# An antibody Fv against an arginine-rich face of a RelE/ParE toxin

The target is a type II toxin-antitoxin system RelE/ParE family toxin from Rhizobium rosettiformans.

Target sequence: MTRPLIIHPDAAGELNDLYDYIAEHSGPDRAWGYVSAIKSFLVDLCAYPERGSLRSSAVDGLRIIGFRRRLSIAFVARDGDVLVLGFFYAGRSIDAALLAQRVNLTEGR

Starting Fv: VH: EVQLQESGPSLVKPSQTLSLTCSVTGDTSDTDNFNWIRKFPGNKLEYMGYIGMPGLTKYNPSLESRISITRDTSKNQYYLQLNSVTTEDTATYFCARDTLDTAFDYWGQGTTLTVSS VL: QAVVTQESALTTSPGETVTLTCRSSTGIVISDHEVNWVQEKPDHLFTGLIGGTTNRIPGVPARFSGSLIGDKAALTITGAQTEDEAIYFCALTVDSLDVFGGGTKLTVL

Predicted starting complex, target first:
Amino acid sequence: MTRPLIIHPDAAGELNDLYDYIAEHSGPDRAWGYVSAIKSFLVDLCAYPERGSLRSSAVDGLRIIGFRRRLSIAFVARDGDVLVLGFFYAGRSIDAALLAQRVNLTEGR
Amino acid sequence: EVQLQESGPSLVKPSQTLSLTCSVTGDTSDTDNFNWIRKFPGNKLEYMGYIGMPGLTKYNPSLESRISITRDTSKNQYYLQLNSVTTEDTATYFCARDTLDTAFDYWGQGTTLTVSS
Amino acid sequence: QAVVTQESALTTSPGETVTLTCRSSTGIVISDHEVNWVQEKPDHLFTGLIGGTTNRIPGVPARFSGSLIGDKAALTITGAQTEDEAIYFCALTVDSLDVFGGGTKLTVL
């Protein structure tokens, strides 16, 4: 059974920003194609969530996986779901403090 | 129908700064990324880093203290600067392009740099 | 740092199928990363062949294909031609940076 995909609202915002950037510079068809491919990749990731590189950080179980070389996707595989914490495109640094803040807000009780 | 061409000095003295230019012509997109790669004597390749949109860079950690990649979008030119060179920086230097869908699809012909007294 | 290993040399004949492999160091699961293949012909003539492990770059002959075989990435040339004599490099993408293998010299006799 595939775990459900959960995308943190701020990560979803980053994905929307990426769409807007590509659409402005390469057209909406290109942007839609690229973002659709990311979403398909995330669906596949939910079937095999132990992929990517584990990071030693304040975020327990943080994994980083690449998509088409220049996108880094930060996520955690939890017992009940796969939580996407952030998208880092084209040289943006992975911000562990930001990711720690995002995982704490979604771990709710 | 994209062409890349590297240019710069062929000889630099130790401790000096290497500056190279990648000139790009043809049908490129503002979402393309540009990479610098070097080939050492003995045929080993080293990935140096890239500049992507909107001008953000990422560098090989082994070079991070010495490398800078910049661009001039109005000229469609990309620049490599490597500080404090030694004889171990002797190599042929290449630029290469990525698109959203492809990696290293077009390369320049390379420019050979010798670091010698 | 990741270490990427390729065969140093392979020999084939025109019309034969040959497979070149690309293996990463211990602790790297190659299916979690993208592998790119490039060809070098004499006088530093580099061209890209495969991106994203399996995606043939437009204009590359159909005899070239990329795949995963076990714990390795593979470049297969189905029906090798004499002009395929070249050095082939794989590049493993880790954290949006590439690590090149040592290259495989393919001889077509």
């Amino acid at each position: 059974m595939t775990r459900p995909l959960i995308i943190h609202p701020d990560a979803a915002g980053e994905l929307n920003d990426l769409y807007d950037y590509i659409a402005e510079h390469s057209g909406p068809d290109r942007a839609w194609g690229y973002v659709s491919a990311i979403k398909s990749f995330l669906v596949d990731l939910c079937a095999y969530p132990e992929r990517g590189s584990l990071r030693s950080s304040a975020v327990d179980g943080l994994r980083i996986i690449g998509f088409r070389r220049r996108l880094s996707i930060a996520f955690v595989a939890r017992d009940g779901d796969v939580l996407v914490l952030g998208f880092f495109y084209a040289g943006r640094s992975i911000d562990a403090a930001l990711l720690a803040q995002r995982v704490n807000l979604t771990e709710g009780r | 129908e994209v062409q890349l061409q590297e240019s710069g000095p062929s000889l630099v003295k130790p401790s000096q700064t290497l500056s190279l230019t990648c000139s790009v012509t043809g049908d490129t997109s503002d979402t393309d990324n540009f990479n610098w790669i070097r080939k050492f004597p003995g045929n080993k390749l080293e990935y140096m880093g890239y500049i992507g949109m909107p001008g953000l860079t990422k560098y090989n950690p082994s070079l991070e203290s010495r490398i800078s990649i910049t661009r001039d979008t109005s000229k469609n030119q990309y620049y490599l600067q490597l500080n404090s060179v030694t004889t171990e920086d002797t190599a042929t230097y290449f630029c290469a392009r990525d698109t959203l869908d492809t990696a290293f699809d077009y390369w320049g012909q390379g420019t050979t740099l010798t670091v010698s007294s | 740092q990741a270490v990427v290993t390729q065969e140093s040399a392979l020999t084939t004949s025109p019309g034969e199928t040959v497979t070149l492999t690309c293996r990463s160091s211990t602790g790297i699961v190659i299916s979690d990363h993208e592998v790119n293949w490039v060809q070098e012909k004499p006088d530093h003539l580099f061209t890209g062949l495969i991106g994203g492990t399996t995606n043939r770059i437009p204009g590359v002959p159909a005899r070239f294909s990329g795949s995963l075989i076990g714990d390795k990435a593979a470049l297969t040339i189905t029906g090798a031609q004499t002009e395929d004599e070249a050095i082939y490099f794989c590049a493993l993408t880790v954290d949006s940076l590439d690590v090149f293998g040592g290259g495989t010299k393919l001889t077509v006799l």

Binder residues are marked HC (heavy chain) or LC (light chain) and numbered sequentially along each chain; unmarked residues belong to the target. Every structure and binding effect described here is computed rather than measured.

In the starting design, HC CDR-H1 and CDR-H2 lie against helical residues Y21, I22, H25 and S26, with CDR-H2 also reaching the loop at A90 to R92. CDR-H3 and the LC loops meet a spread of arginines: R30, R51, R55 and the consecutive R68, R69 and R70.

## Trial 1: LC N36D/T93Y

LC N36 in CDR-L1 grazes R69, and LC T93 in CDR-L3 rests against it. If these replacements are introduced, binding is predicted to weaken.

LC D36 gains a salt bridge to R69 and LC Y93 hydrogen-bonds to its backbone, but R70 loses contact with HC N35, Y47 and Y50. The bulky tyrosine may disturb how these arginines sit, although neither replacement is tested alone.

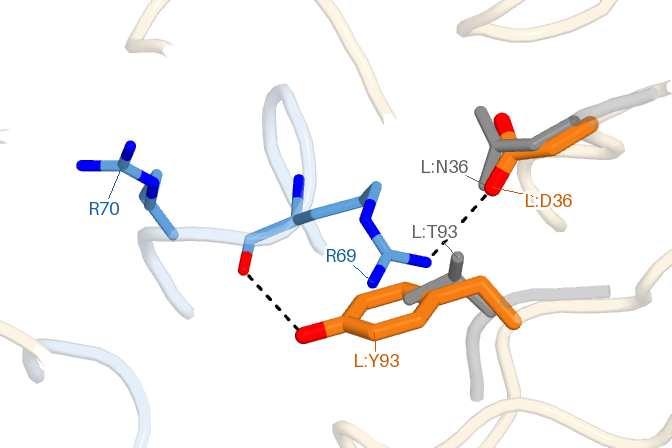
LC N36D/T93Y beside R69 and R70, with old side chains gray, new ones orange and target residues blue. Each close-up shows one of several predicted models, with close polar atoms joined by dashes; the text goes by what most predictions agree on, which may be fewer bonds.

## Trial 2: LC N36D/D95S

LC N36D now accompanies a replacement of LC D95, the CDR-L3 residue that forms a salt bridge with R55. The predicted affinity is essentially unaltered.

LC D36 again pairs with R69, while LC S95 hardly reaches R55. One salt bridge may offset the other, or neither may matter much. The starting design is retained.

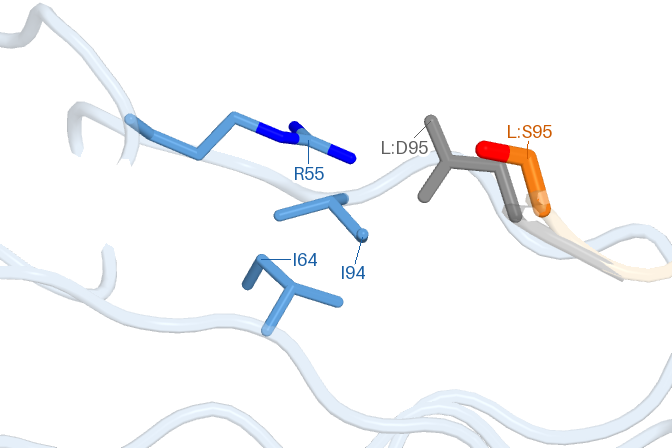
LC D95S with R55, I64 and I94.

## Trial 3: HC Y50R

HC Y50 in CDR-H2 lies against R70 and A90 and hydrogen-bonds to the G91 backbone. If it became arginine, modelled binding would probably stay about the same.

HC R50 bonds to the R69 backbone but brings like charges together. R70 trades its bonds to HC N35 and Y47 for bonds to the backbone of HC T31 and T99, which suggests it can accept different partners. The tyrosine stays.

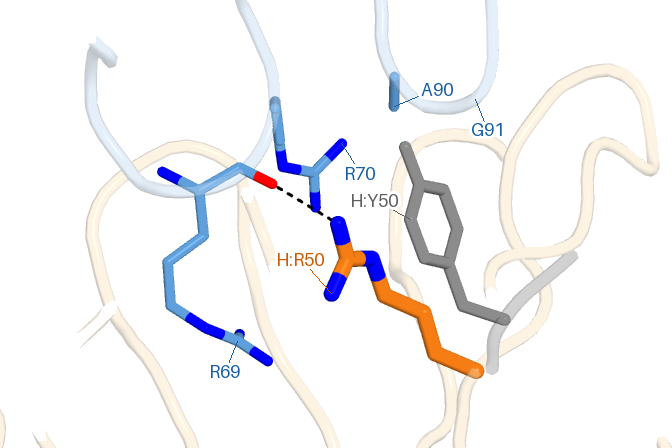
HC Y50R with R69, R70, A90 and G91.

## Trial 4: HC F104D with LC S96D

HC F104 in CDR-H3 leans on R69, and LC S96 in CDR-L3 hydrogen-bonds with R69 and R70. In a word, the prediction for this pair is worse.

HC D104 forms a salt bridge with R69, but LC D96 merely touches that residue, without the serine's hydrogen bonds. With HC D98 and LC D98 already serving R69, further carboxylates may not repay the cost of shedding their water.

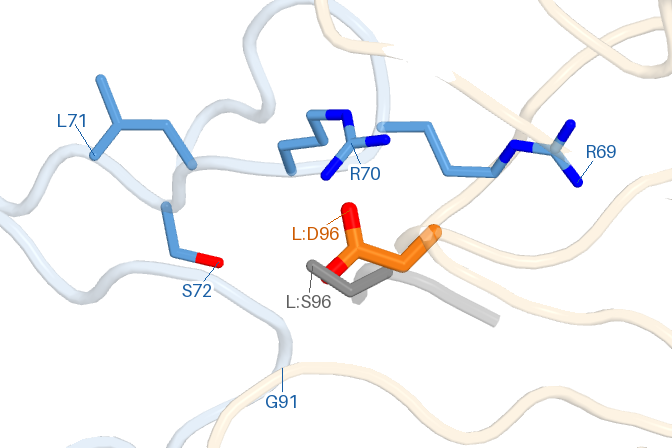
LC S96D with R69, R70, L71, S72 and G91.

## Trial 5: HC T57G with LC E34R

HC T57 in CDR-H2 brushes G91, while LC E34 in CDR-L1 hydrogen-bonds to the backbone of R68 and R69. These replacements make computed binding weaker.

HC G57 has no lasting contact, and LC R34 lies against R68 without the glutamate's bonds. HC D101 also loses its salt bridge to R30. Charge reversal beside the arginines is a plausible cause, though a more flexible CDR-H2 could contribute.

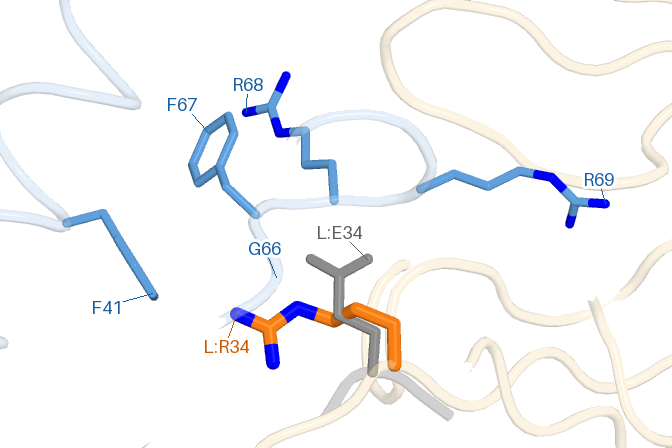
LC E34R with G66, F67, R68 and R69.

## Trial 6: HC D30L/K58N

HC D30 in CDR-H1 touches and hydrogen-bonds to H25, and HC K58 in CDR-H2 only skims G91. With both replaced, binding is predicted to improve greatly.

HC L30 rests on H25, and its backbone bonds to Y21. HC N58 fits against A90 and bonds to its backbone, while HC M53 extends its contacts to L18. Leucine plausibly suits the ring-lined helix, and asparagine removes a positive charge near a basic surface, but their shares cannot be separated. This becomes the best design so far.

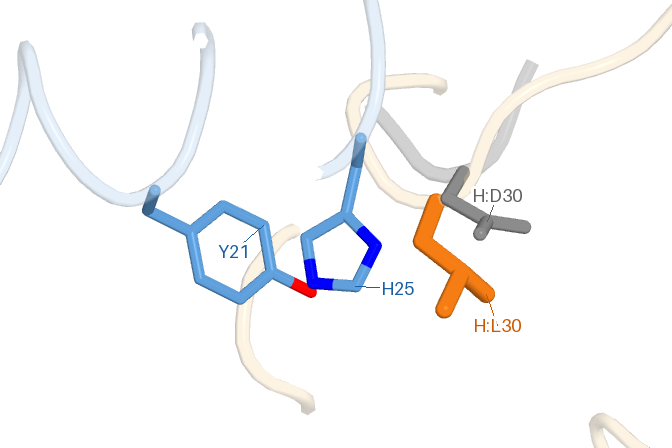
HC D30L beside Y21 and H25.

## Trial 7: HC M53Y

HC M53 in CDR-H2 now nestles among L18, Y21, I22 and Y89. For tyrosine here, the computed affinity is compromised.

HC Y53 touches only Y21, which in turn loses contact with HC P54. A flexible methionine can apparently follow this uneven hydrophobic patch where a rigid ring cannot, so the methionine stays.

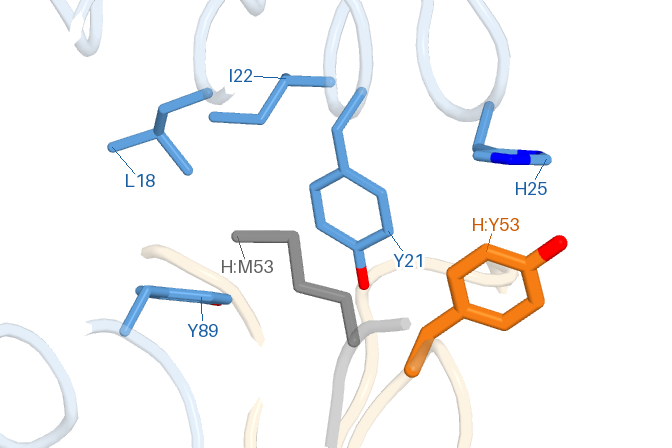
HC M53Y with L18, Y21, I22, H25 and Y89.

## Trial 8: HC P54A with LC S96R

HC P54 in CDR-H2 sits against Y21, and LC S96 hydrogen-bonds with R69, R70 and G91. If both were replaced, modelled binding would probably improve.

HC A54 keeps the Y21 contact and adds a backbone hydrogen bond, plausibly through the amide NH that proline lacks. LC R96 stretches along R70, L71, S72, F88, A90 and I94, bonding to S72 and to the backbone of F88, A90 and R92. Backbone carbonyls can welcome a guanidinium group even on a basic target. Either replacement may contribute, and both are carried forward.

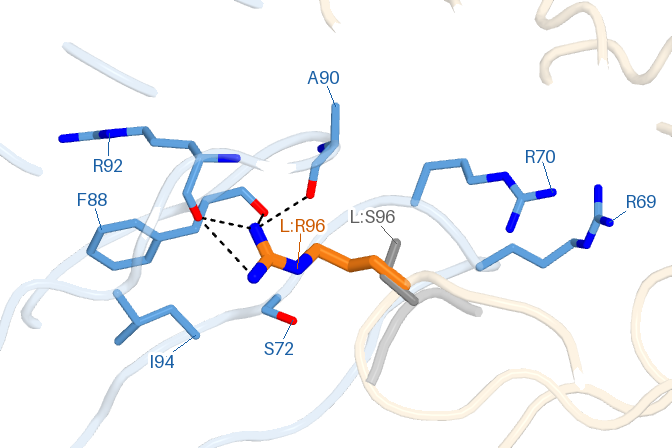
LC S96R with R70, S72, F88, A90, R92 and I94.

## Trial 9: HC A103G

HC A103 in CDR-H3 presses against R69. Summed up in a word, the prediction for glycine is better.

HC G103 scarcely touches R69, and HC L30 and N33 lose hydrogen bonds to Y21 and Y89, so the contacts do not explain the gain. Glycine may give the loop room to settle around R69. It joins the best design so far.

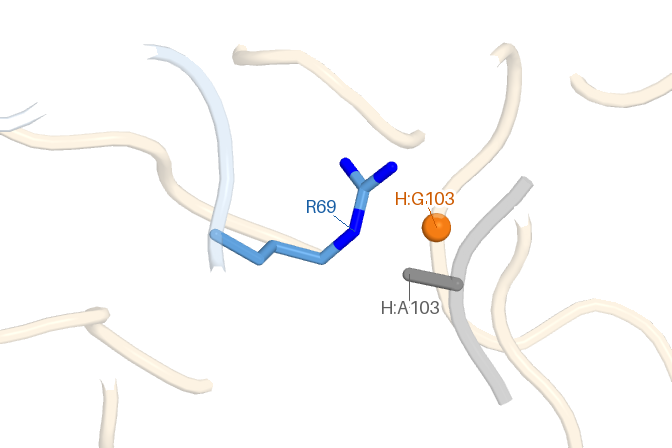
HC A103G beside R69.

## Trial 10: LC D32H/E34R

In CDR-L1, LC D32 forms a salt bridge with R51, touches I65 and bonds to the G52 backbone, while LC E34 now pairs with R69. Replacing them makes predicted binding far weaker.

The variant cannot be placed reliably on the target, so its contacts are unknown. Removing both acids and adding a positive charge probably sets this loop against the arginines it faces.

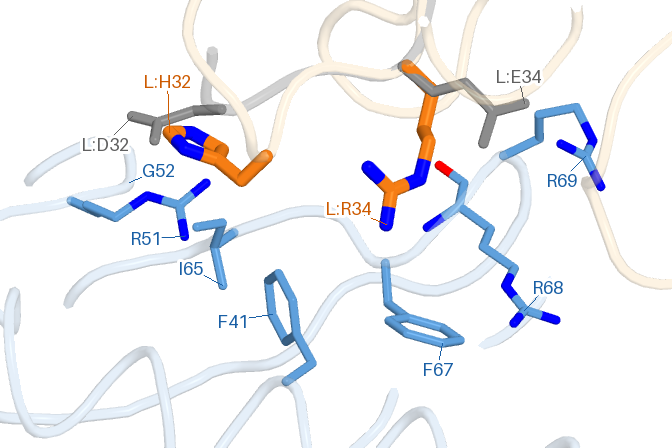
LC D32H/E34R laid onto the earlier design's pose, with R51, G52, I65, R68 and R69.

## Trial 11: HC T57S

HC T57 now shares a backbone-to-backbone hydrogen bond with G91. If serine is introduced, binding is expected to stay about the same.

HC S57 preserves that bond, which needs no side-chain atoms, so the threonine's methyl group seems dispensable. The best design so far keeps threonine.

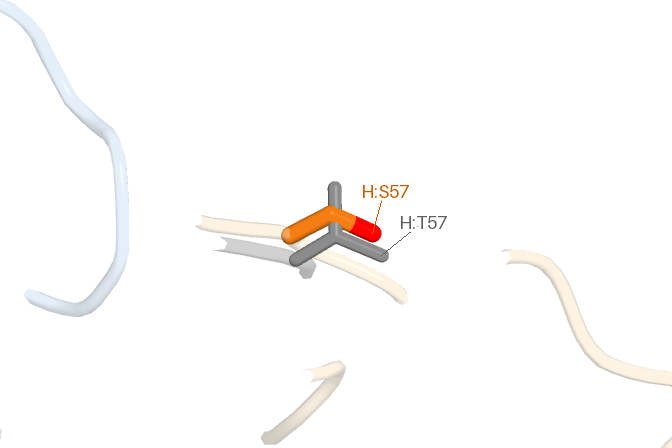
HC T57S, with no target residue close enough to be drawn.

## Trial 12: LC D32S/E34Q

LC D32 and E34, the partners of R51 and R69, are exchanged for neutral polar residues. The predicted affinity is compromised.

LC S32 has only glancing contact with G66 and R68. LC Q34 still lies against R68 and R69, but both salt bridges are gone, as are the backbone bonds from HC T99 and T102 to R69. Polarity alone seems a poor substitute for charge, though the penalty is smaller than in trial 10.

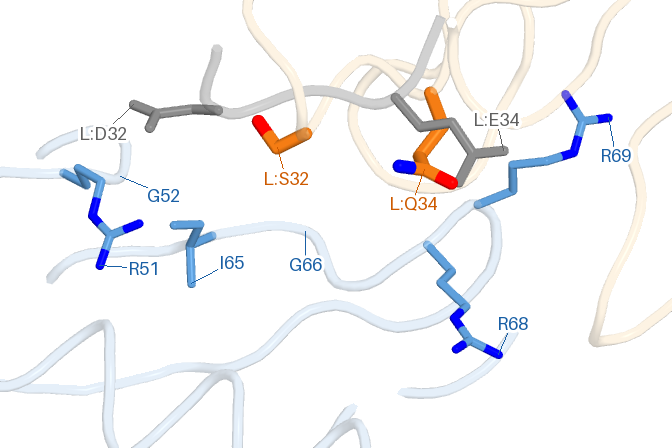
LC D32S/E34Q with R51, G52, I65, G66, R68 and R69.

## Trial 13: HC D101Y with LC N36Y

HC D101 in CDR-H3 forms salt bridges with R30 and R68, whereas LC N36 sits at the edge of R69's reach. If both became tyrosine, modelled binding would probably be severely compromised.

No trustworthy arrangement of the complex emerges. The missing carboxylate, crowding by the new rings, or both could be responsible.

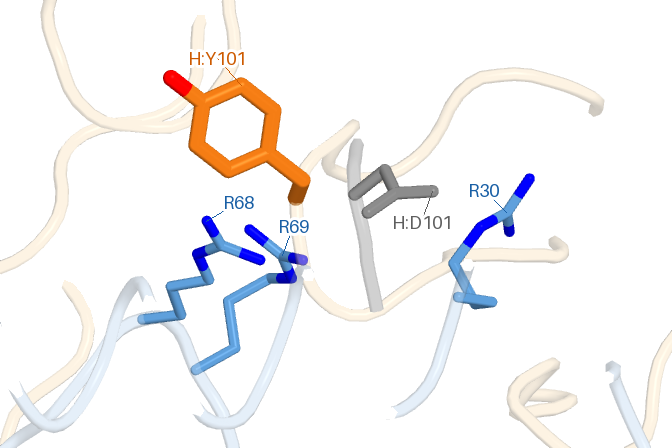
HC D101Y laid onto the earlier design's pose, with R30, R68 and R69.

## Trial 14: HC T102E with LC R96W

HC T102 in CDR-H3 bonds to R69 through its backbone, and LC R96 reaches across to S72, F88, A90 and R92. In short, the prediction for this pair is much worse.

HC E102 finds no stable partner. LC W96 retains contact with R70 and S72 but drops the backbone bonds to F88, A90 and R92, and HC T57 and N58 lose their bonds to the same loop. Tryptophan probably cannot match arginine's spread of donors, although the unpaired glutamate may also cost something.

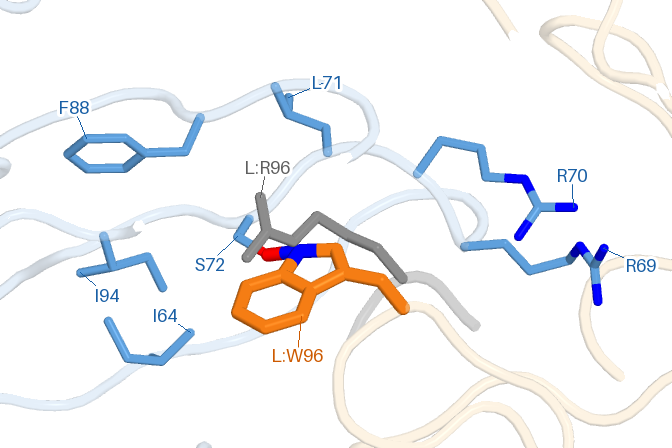
LC R96W with R69, R70, L71, S72 and F88.

## Trial 15: HC N33W with LC R96L

HC N33 in CDR-H1 lightly touches R70 and Y89, while LC R96 holds its network around S72 and F88 to R92. These replacements make computed binding far weaker.

HC W33 lies against R70, and LC L96 contacts R69, R70 and L71 without hydrogen bonds. HC T57 and N58 again lose their bonds to G91 and A90. The recurrence suggests that LC R96 helps hold this loop, though it is never replaced alone.

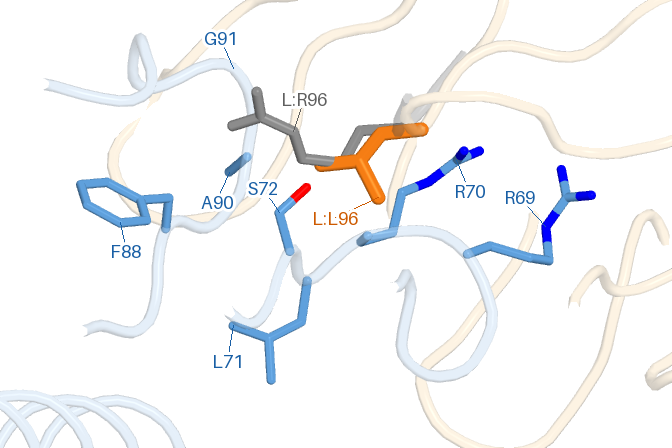
LC R96L with R69, R70, L71, S72, F88, A90 and G91.

## The resulting design

The best design overall is that of trial 9, carrying HC D30L/P54A/K58N/A103G and LC S96R. Its interface is modelled with confidence, and it is predicted to bind far better than the starting design.

Final Fv: VH: EVQLQESGPSLVKPSQTLSLTCSVTGDTSLTDNFNWIRKFPGNKLEYMGYIGMAGLTNYNPSLESRISITRDTSKNQYYLQLNSVTTEDTATYFCARDTLDTGFDYWGQGTTLTVSS VL: QAVVTQESALTTSPGETVTLTCRSSTGIVISDHEVNWVQEKPDHLFTGLIGGTTNRIPGVPARFSGSLIGDKAALTITGAQTEDEAIYFCALTVDRLDVFGGGTKLTVL

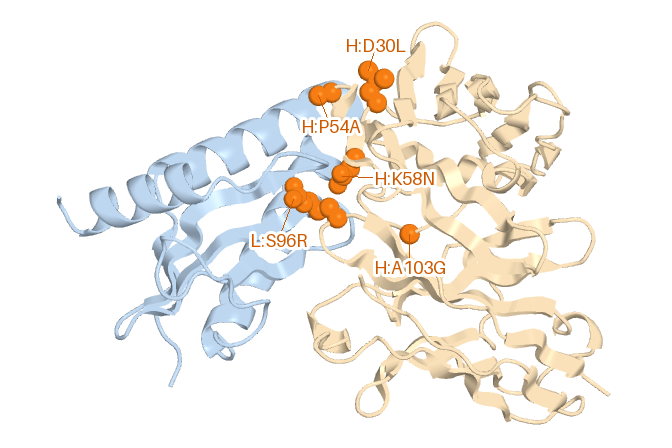
The final complex, with the target pale blue, the binder pale orange and side chains that differ from the start as orange spheres.

## What this target wants from a binder

The predictions favor keeping the carboxylates that face the arginines: LC D32 at R51, LC E34 at R69 and HC D101 between R30 and R68. HC D98 and LC D98 also pair with R70, though neither is tested. Extra acids bring no evident gain.

Along the helix, the models favor aliphatic side chains: leucine at HC 30, flexible methionine at HC 53 and alanine at HC 54. From F88 to R92 they favor hydrogen bonds to the target's backbone, supplied by LC R96, HC N58 and the main chain of HC 57, where threonine or serine serves. Glycine is preferred to alanine at HC 103.

The predictions argue against neutralizing or reversing the CDR-L1 acids, placing a ring at HC 53, giving up arginine at LC 96, or adding bulky aromatics around R68 to R70. Except for HC 53, these cautions come from paired replacements, so they apply most firmly to the combinations tried.